Changes to a minibinder against Euglena gracilis uS7c

The target was small ribosomal subunit protein uS7c from Euglena gracilis.

Target sequence: SRRRRAKKRIISQDPIYNSTLASKVINKILLNGKKTLAQYIFYETMKNIQEIYKKDPLDILRKAIKNASPQMETRKRRIGGTIYQVPVEVKEDRGTSLALKFIIEKARERKGRGISTKLKNEIIDASNNTGEAVKKKEEIHKTAEANKAFSNMKF

Starting binder sequence: QEILIRIEERLRDMLERTFRMMDRVERRMARAGGRERRRLSRIYRILDRISEILFALYLIDQRLRAQ

A model of the two together, with the target as the first chain:
């Protein structure tokens, strides 16, 4: 049924960290409906971070998300037969979603074995305001700045 | 505590092996057709069930360590 196809959006807290953020990350890791794998990847990633920092790994994750969250992006818009990239402000929820997308995608692109290790490294880099996810955020900001002249177009 | 550490290591190893096998089967299914694809799909579902059982044990182990 339609409800069952959409049921994979889990809003409740996860069973170990009791955090809605953890649930959001697990959903973003999710590949081909493999929730067990996504959960495993996330929990191992958090343990790996905790072993390095000896404190709540969710705090490191939150900092990584903040640093990788774009505040501005461009949206394609057709005006008079021409397509423009119009700068728009990014709301907090969308910014978090984009940050998680970048962190996970860029982690998967890293060389080496073990997605949990790669995700740990990308999260740590993002928390220090470096790494590929933060670079992607910066690229989005650069594109928005380059197109700021279109911000005043009526829409 | 030592017993729980050994159990966790074994569960992690078994889970990772199971996930790797599922990945290999999935890749082969993408290139297969007809009867071969159906056979691989059955194998994948068995591995998926195994991973679910192992993960349930993994979660129990994780909760015990949090105490």
């Amino acid at each position: 049924s339609r409800r069952r196809r959409a049921k994979k959006r889990i809003i409740s807290q996860d069973p170990i960290y009791n955090s809605t953020l953890a649930s959001k990350v697990i959903n973003k890791i999710l590949l081909n409906g493999k929730k067990t794998l996504a959960q495993y990847i996330f929990y191992e990633t958090m343990k790996n971070i905790q072993e390095i920092y000896k404190k709540d790994p969710l705090d490191i994750l939150r900092k990584a998300i903040k640093n990788a969250s774009p505040q501005m992006e461009t949206r394609k818009r057709r005006i008079g037969g021409t397509i423009y990239q119009v700068p728009v402000e990014v709301k907090e929820d969308r910014g978090t979603s984009l940050a998680l997308k970048f962190i996970i995608e860029k982690a998967r692109e890293r060389k080496g074995r073990g997605i949990s290790t790669k995700l740990k490294n990308e999260i740590i880099d993002a928390s220090n305001n470096t790494g590929e996810a933060v670079k992607k955020k910066e690229e989005i900001h650069k594109t928005a700045e380059a197109n700021k002249a279109f911000s005043n177009m009526k829409f | 505590q030592e017993i729980l550490i050994r159990i966790e290591e074994r569960l992690r190893d078994m889970l990772e092996r199971t996930f790797r096998m599922m990945d290999r089967v999935e890749r082969r299914m993408a290139r297969a057709g007809g009867r071969e694809r159906r056979r691989l799909s059955r194998i994948y579902r068995i591995l998926d069930r195994i991973s679910e059982i192992l993960f349930a044990l993994y979660l129990i182990d994780q909760r015990l360590r949090a105490q």

Nothing was tested at the bench, so all structures and effects on binding here are a model's predictions.

The first mutant carried F19V, in the binder's first helix, where the phenylalanine had rested against target T36, L37 and Y40. Computed binding went down sharply. The model could no longer place the binder on the target with confidence, probably because valine was too short to fill the space left by the ring. The starting design remained the reference.

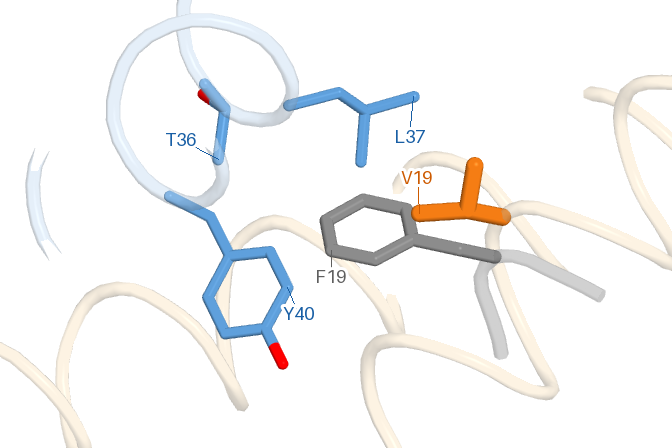
Binder change F19V beside target T36, L37 and Y40, with the old side chain in gray, the new one in orange and target residues in blue. Each close-up shows one of several predicted models, with close polar atoms joined by dashes; the text follows the consensus of the predictions, so the two can differ.

Q62P replaced a glutamine in the second helix that had leaned on target I16. Predicted binding was about the same, and the change was not kept. Proline made no lasting target contact, and a hydrogen bond from binder E26 to target N32 disappeared. The glutamine apparently contributed little, and a helix breaker may have been tolerable so near the chain's end.

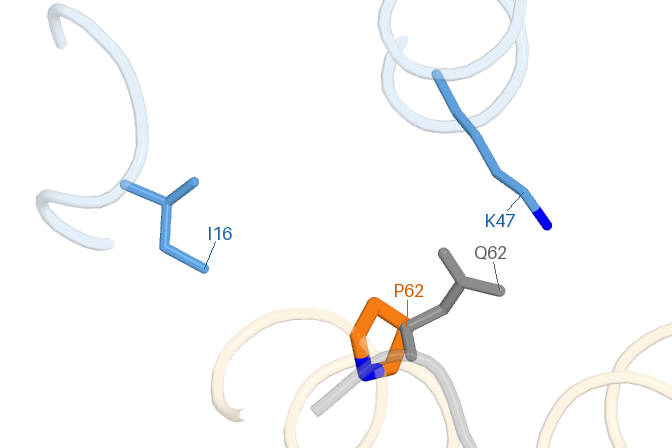
Binder change Q62P with target I16 and K47.

In the first helix, E16Q altered a glutamate that lay against target Y40 and hydrogen-bonded to it. Computed binding barely moved, and the reference stood. Glutamine kept the hydrogen bond, suggesting that the charge was dispensable. The binder shifted, however, and its residues 12 and 16 no longer lay against Y40.

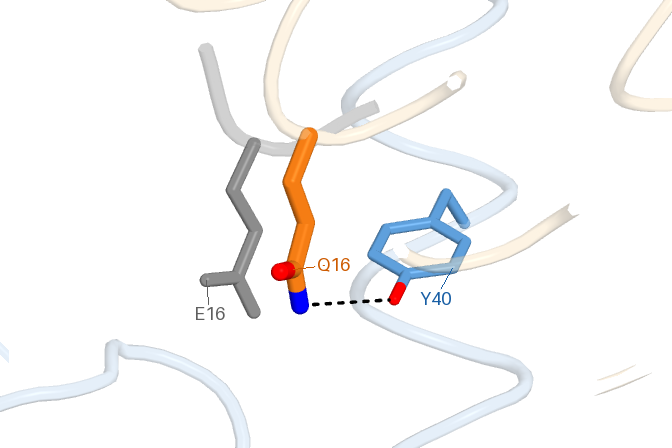
Binder change E16Q with target Y40.

R12M removed a first-helix arginine that touched target Y40 and E44, formed a salt bridge with E44 and sat near the similarly charged K47. This mutant was expected to be a far weaker binder and was dropped. No reliable bound arrangement emerged. Methionine offers a long side chain but cannot donate a hydrogen bond, so it may have left target E44 short of a polar partner.

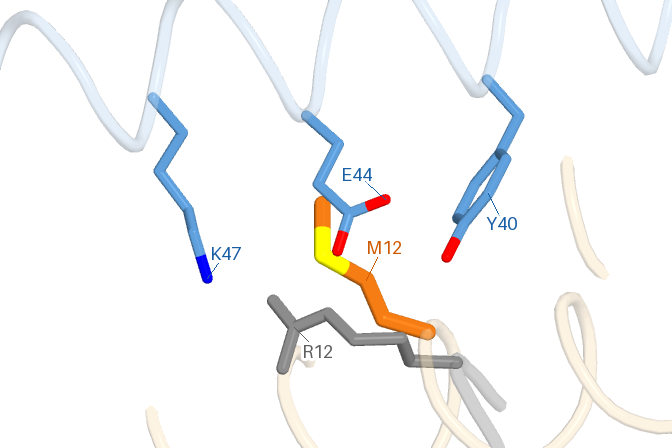
Binder change R12M with target Y40, E44 and K47.

F19S put serine in place of the ring that covered target T36, L37 and Y40. The modelled interface deteriorated severely, leaving the reference as it was. As with valine, the binder's placement became uncertain. A small polar side chain presumably could not replace the broad nonpolar surface of phenylalanine.

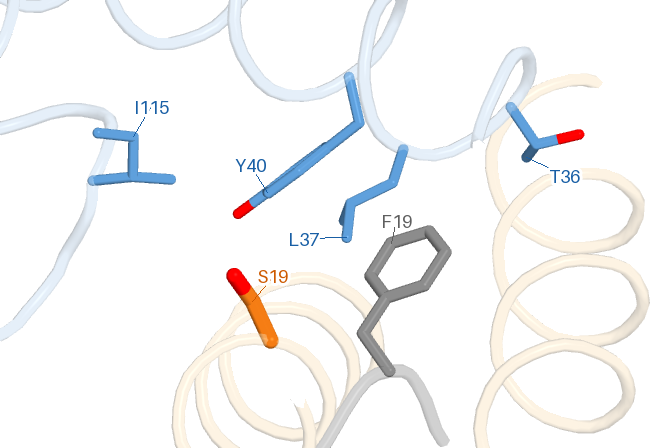
Binder change F19S with target T36, L37, Y40 and I115.

Q62L exchanged the glutamine beside target I16 for leucine. The mutant was predicted to bind more tightly and became the reference. Leucine settled against target Y43, while binder R63 gained contact with target I16 and a hydrogen bond to the backbone of P15. Binder Y58 lost touch with target Y43, and binder E26 lost its bond to target N32. A nonpolar, helix-favoring residue probably suited this hydrophobic patch well enough to outweigh those losses.

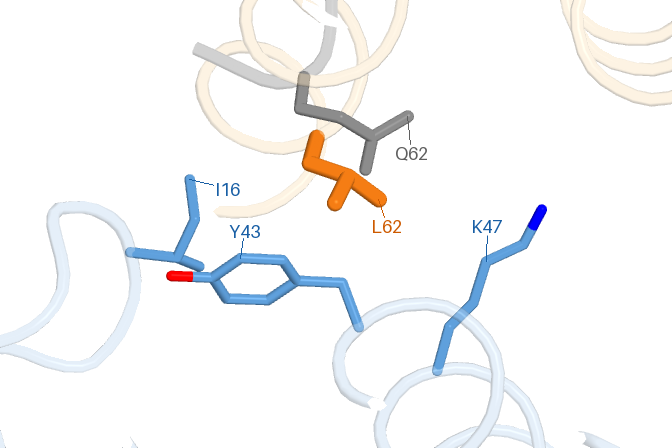
Binder change Q62L with target I16, Y43 and K47.

One turn earlier in the second helix, L59F enlarged a leucine that sat against target I16 and Y43. The change was predicted to weaken binding and was set aside. Phenylalanine kept those contacts and reached target P15, and binder Y58 gained a hydrogen bond to target K47, but binder R63 came away from I16. The ring may have crowded its neighbor.

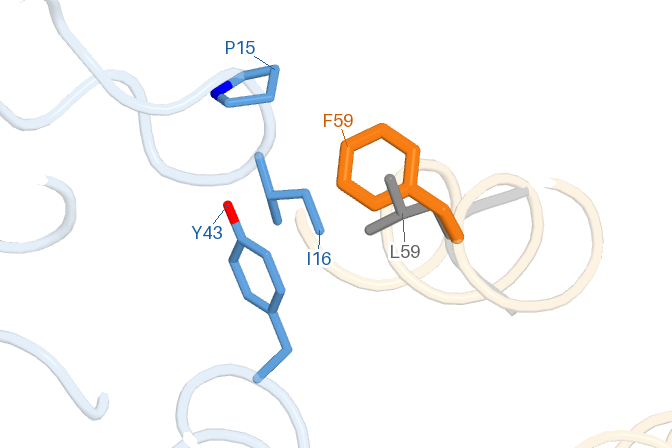
Binder change L59F with target P15, I16 and Y43.

R12Q placed glutamine where arginine had lain along target Y40 and paired with the charge of E44. Computed binding held roughly level, so the reference kept arginine. Glutamine gave up the packing and salt bridge but hydrogen-bonded to E44, and it brought no positive charge near target K47. Set beside the earlier methionine result, this suggested that a polar partner for E44 mattered more than charge.

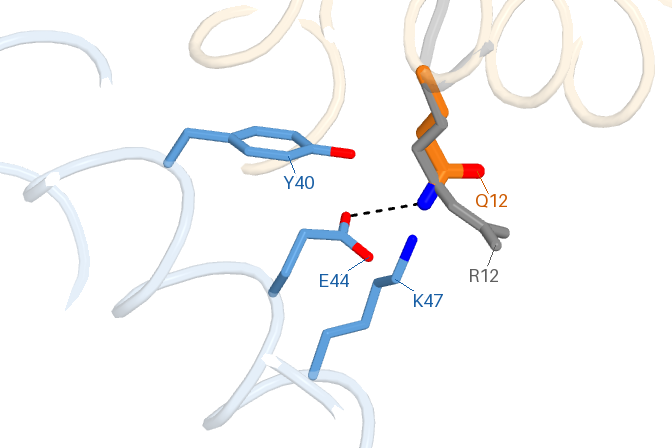
Binder change R12Q with target Y40, E44 and K47.

Y58Q replaced a second-helix tyrosine that rested on target Y40 and hydrogen-bonded to E44. The mutant was predicted to bind more weakly, and tyrosine stayed. Glutamine made the same contacts, so these did not explain the decline. The larger, stiffer ring may simply have filled the site better.

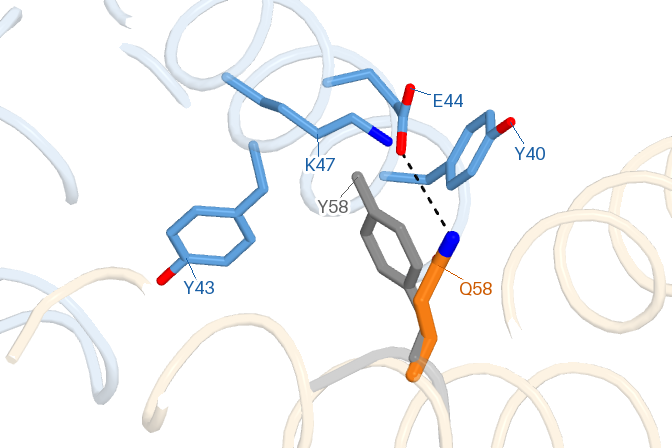
Binder change Y58Q with target Y40, Y43, E44 and K47.

Y44Q and F55S were made together in the second helix. Binder Y44 had only grazed target K34, whereas F55 had nestled among target T36, Q39, Y40 and Y43. Computed binding fell steeply, and both changes were discarded. The model found no dependable way to seat the binder. Loss of the well-surrounded F55 ring seemed the likelier cause, though neither change was tried alone.

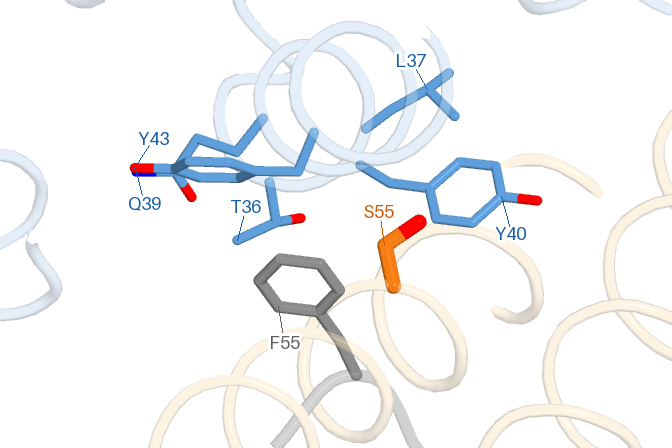
Binder change F55S with target T36, L37, Q39, Y40 and Y43.

E52Q and D61N turned two acids of the second helix into amides. E52 had brushed target T36, and D61 had no consistent target contact. The modelled interface improved, and both changes joined Q62L in the reference. Neither residue gained a contact, although binder E8 now lay against target K47 and binder E16 came near the like charge of target E44. The contacts offered no clear explanation. Reduced negative charge may have helped, but the credit could not be divided.

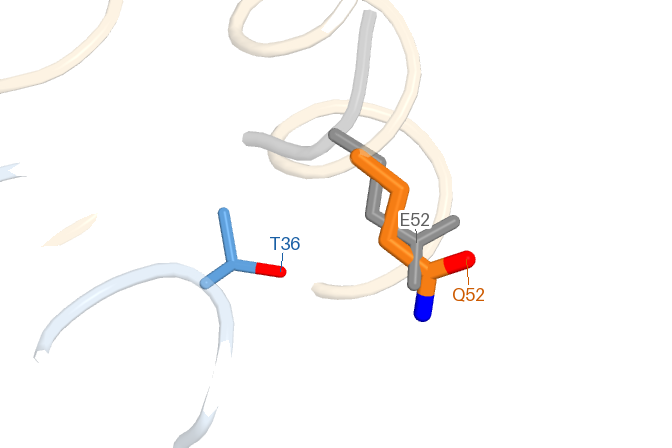
Binder change E52Q with target T36.

E8D shortened a first-helix acid that touched target K47 and formed a salt bridge with it, close to the negative target E44. Computed binding went up, and this mutant became the reference. Aspartate no longer lay against K47 but kept the salt bridge and remained near E44. Binder Y58 regained target Y43, and binder L62 reached K47, so the shorter side chain may have let the second helix settle more closely.

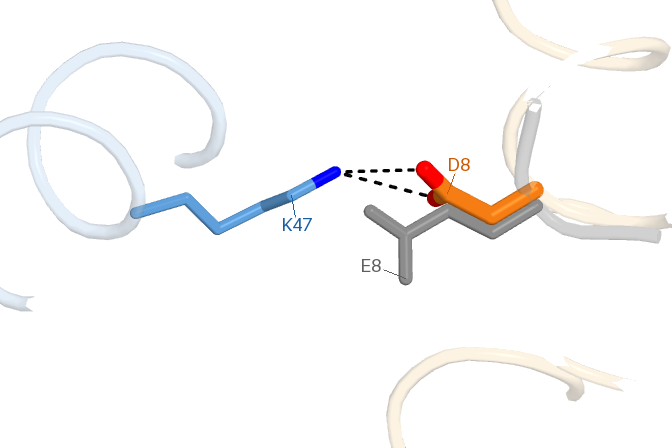
Binder change E8D with target K47.

The next mutant combined R12H and F55L. In the reference, R12 touched target Y40 and E44, by now without a salt bridge, and F55 touched target T36, Q39, Y40 and Y43. Predicted binding was essentially unchanged, and the pair was not adopted. Histidine hydrogen-bonded to Y40 and E44, while leucine kept the ring's partners except Y43. Binder Y58 also lost Y43, and binder L62 lost target I16. Each change may have been tolerated, or one may have offset the other.

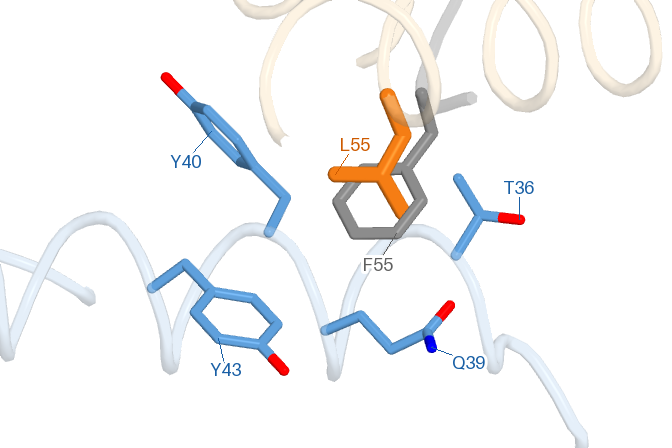
Binder change F55L with target T36, Q39, Y40 and Y43.

F55L was then paired with L15F. Binder L15, in the first helix, had touched target Y40, which also bordered the F55 site. The result was expected to be a weaker binder and was not carried forward. F15 spread across target T36, L37 and Y40, and L55 reached target I11 while losing Y43. Binder F19 lost contact with Y40, hinting that the new ring competed with it, although a cost from F55L could not be excluded.

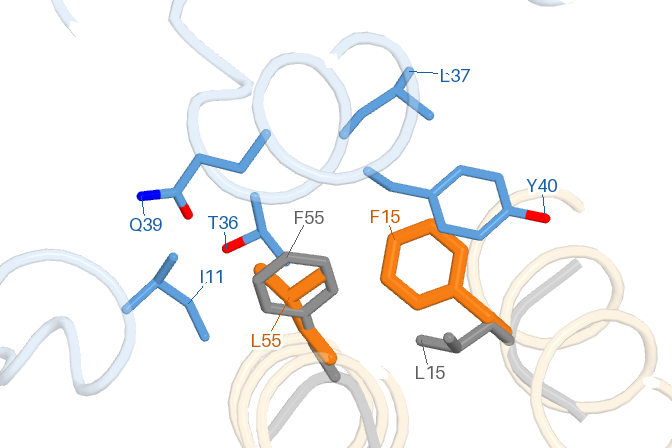
Binder changes F55L and L15F with target I11, T36, L37, Q39 and Y40, the old binder laid onto the new pose.

F19K introduced a positive charge where phenylalanine had met target T36, L37 and Y40. It was predicted to weaken binding greatly, and the reference held. Of those partners lysine retained only L37. Its flexible chain and charged tip were probably a poor substitute for a flat hydrophobic ring.

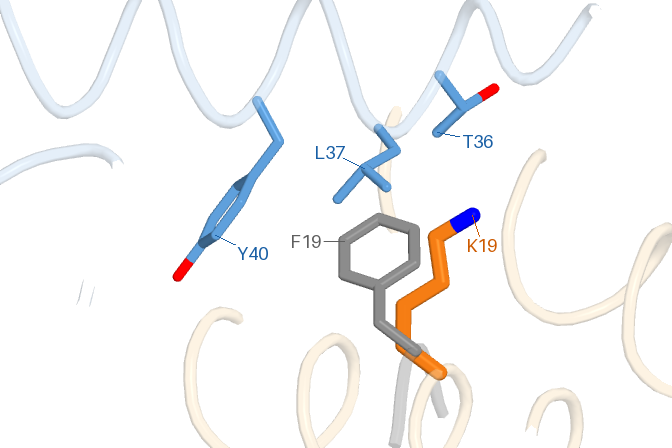
Binder change F19K with target T36, L37 and Y40.

F19L and Y44F altered that same ring and the binder tyrosine that skimmed target K34. The modelled interface deteriorated badly, and neither change was kept. Leucine reached only target L37, and F44 made no persistent contact. Given the other results at position 19, even a hydrophobic leucine was probably unable to span the site, though Y44F may have contributed.

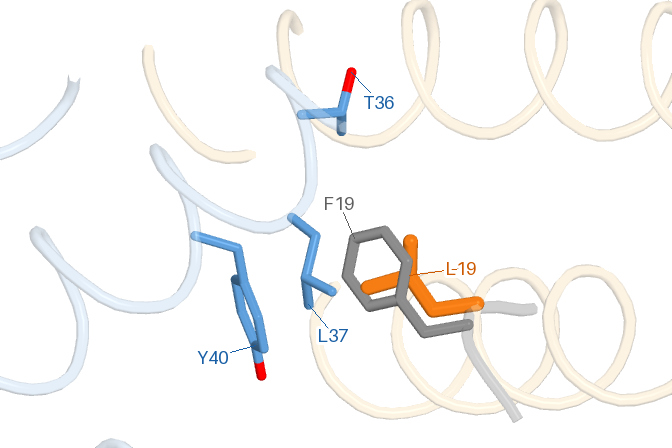
Binder change F19L with target T36, L37 and Y40.

R12K came with Y58I. Binder R12 had touched target Y40 and E44, while Y58 had rested on target Y40 and Y43 and hydrogen-bonded to E44. The mutant was predicted to bind far more weakly and was rejected. Lysine preserved the arginine's contacts and formed a salt bridge with E44, but isoleucine made no steady contact, and binder L62 lost target I16 and K47. This pointed to Y58I as the likelier cause without isolating it.

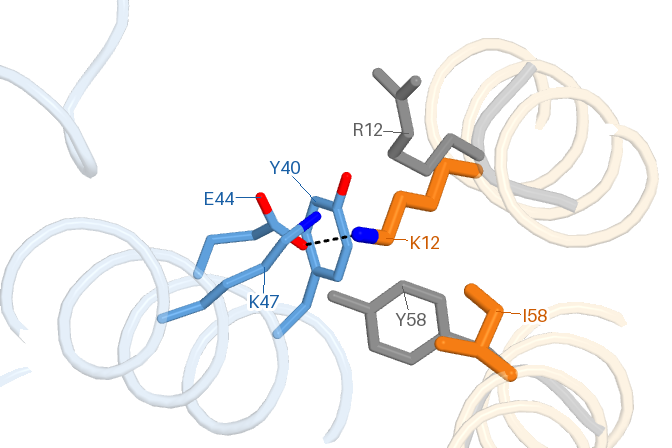
Binder changes R12K and Y58I with target Y40, E44 and K47, the old binder laid onto the new pose.

The best design overall carried E8D, E52Q, D61N and Q62L. It was predicted to bind far more tightly than the starting design, with a confidently modelled interface.

Final binder sequence: QEILIRIDERLRDMLERTFRMMDRVERRMARAGGRERRRLSRIYRILDRISQILFALYLINLRLRAQ

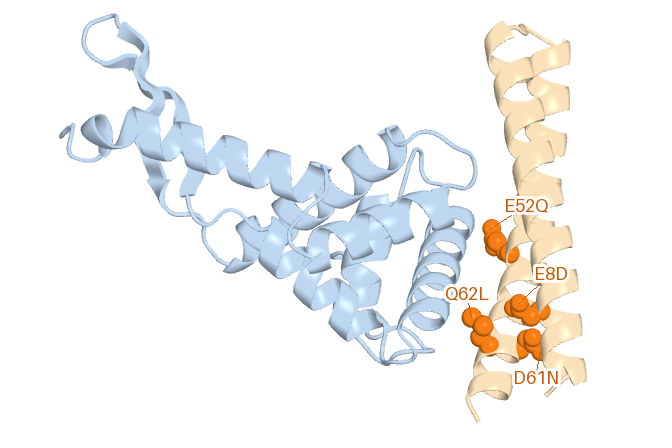
The whole final complex, with the target in pale blue, the binder in pale orange and side chains that differ from the start as orange spheres.

The predictions favored a binder that covered the target helix from T36 to K47 with large, well-fitted side chains. Phenylalanine at binder position 19, spanning target T36, L37 and Y40, was the clearest preference. Tyrosine suited position 58, combining ring contacts with a hydrogen bond to target E44, and position 55 appeared to need a bulky hydrophobic residue, though it was only changed in pairs. Leucines at 59 and 62 suited the patch formed by target I16 and Y43.

Around this core, the predictions favored a hydrogen-bond donor at binder position 12 facing target E44, a short acid at 8 facing target K47, and neutral amides at 52 and 61 taken together. They disfavored smaller or charged residues at 19, methionine at 12, loss of the ring at 58, and added bulk at 59 and possibly 15, even where a larger side chain touched more of the target.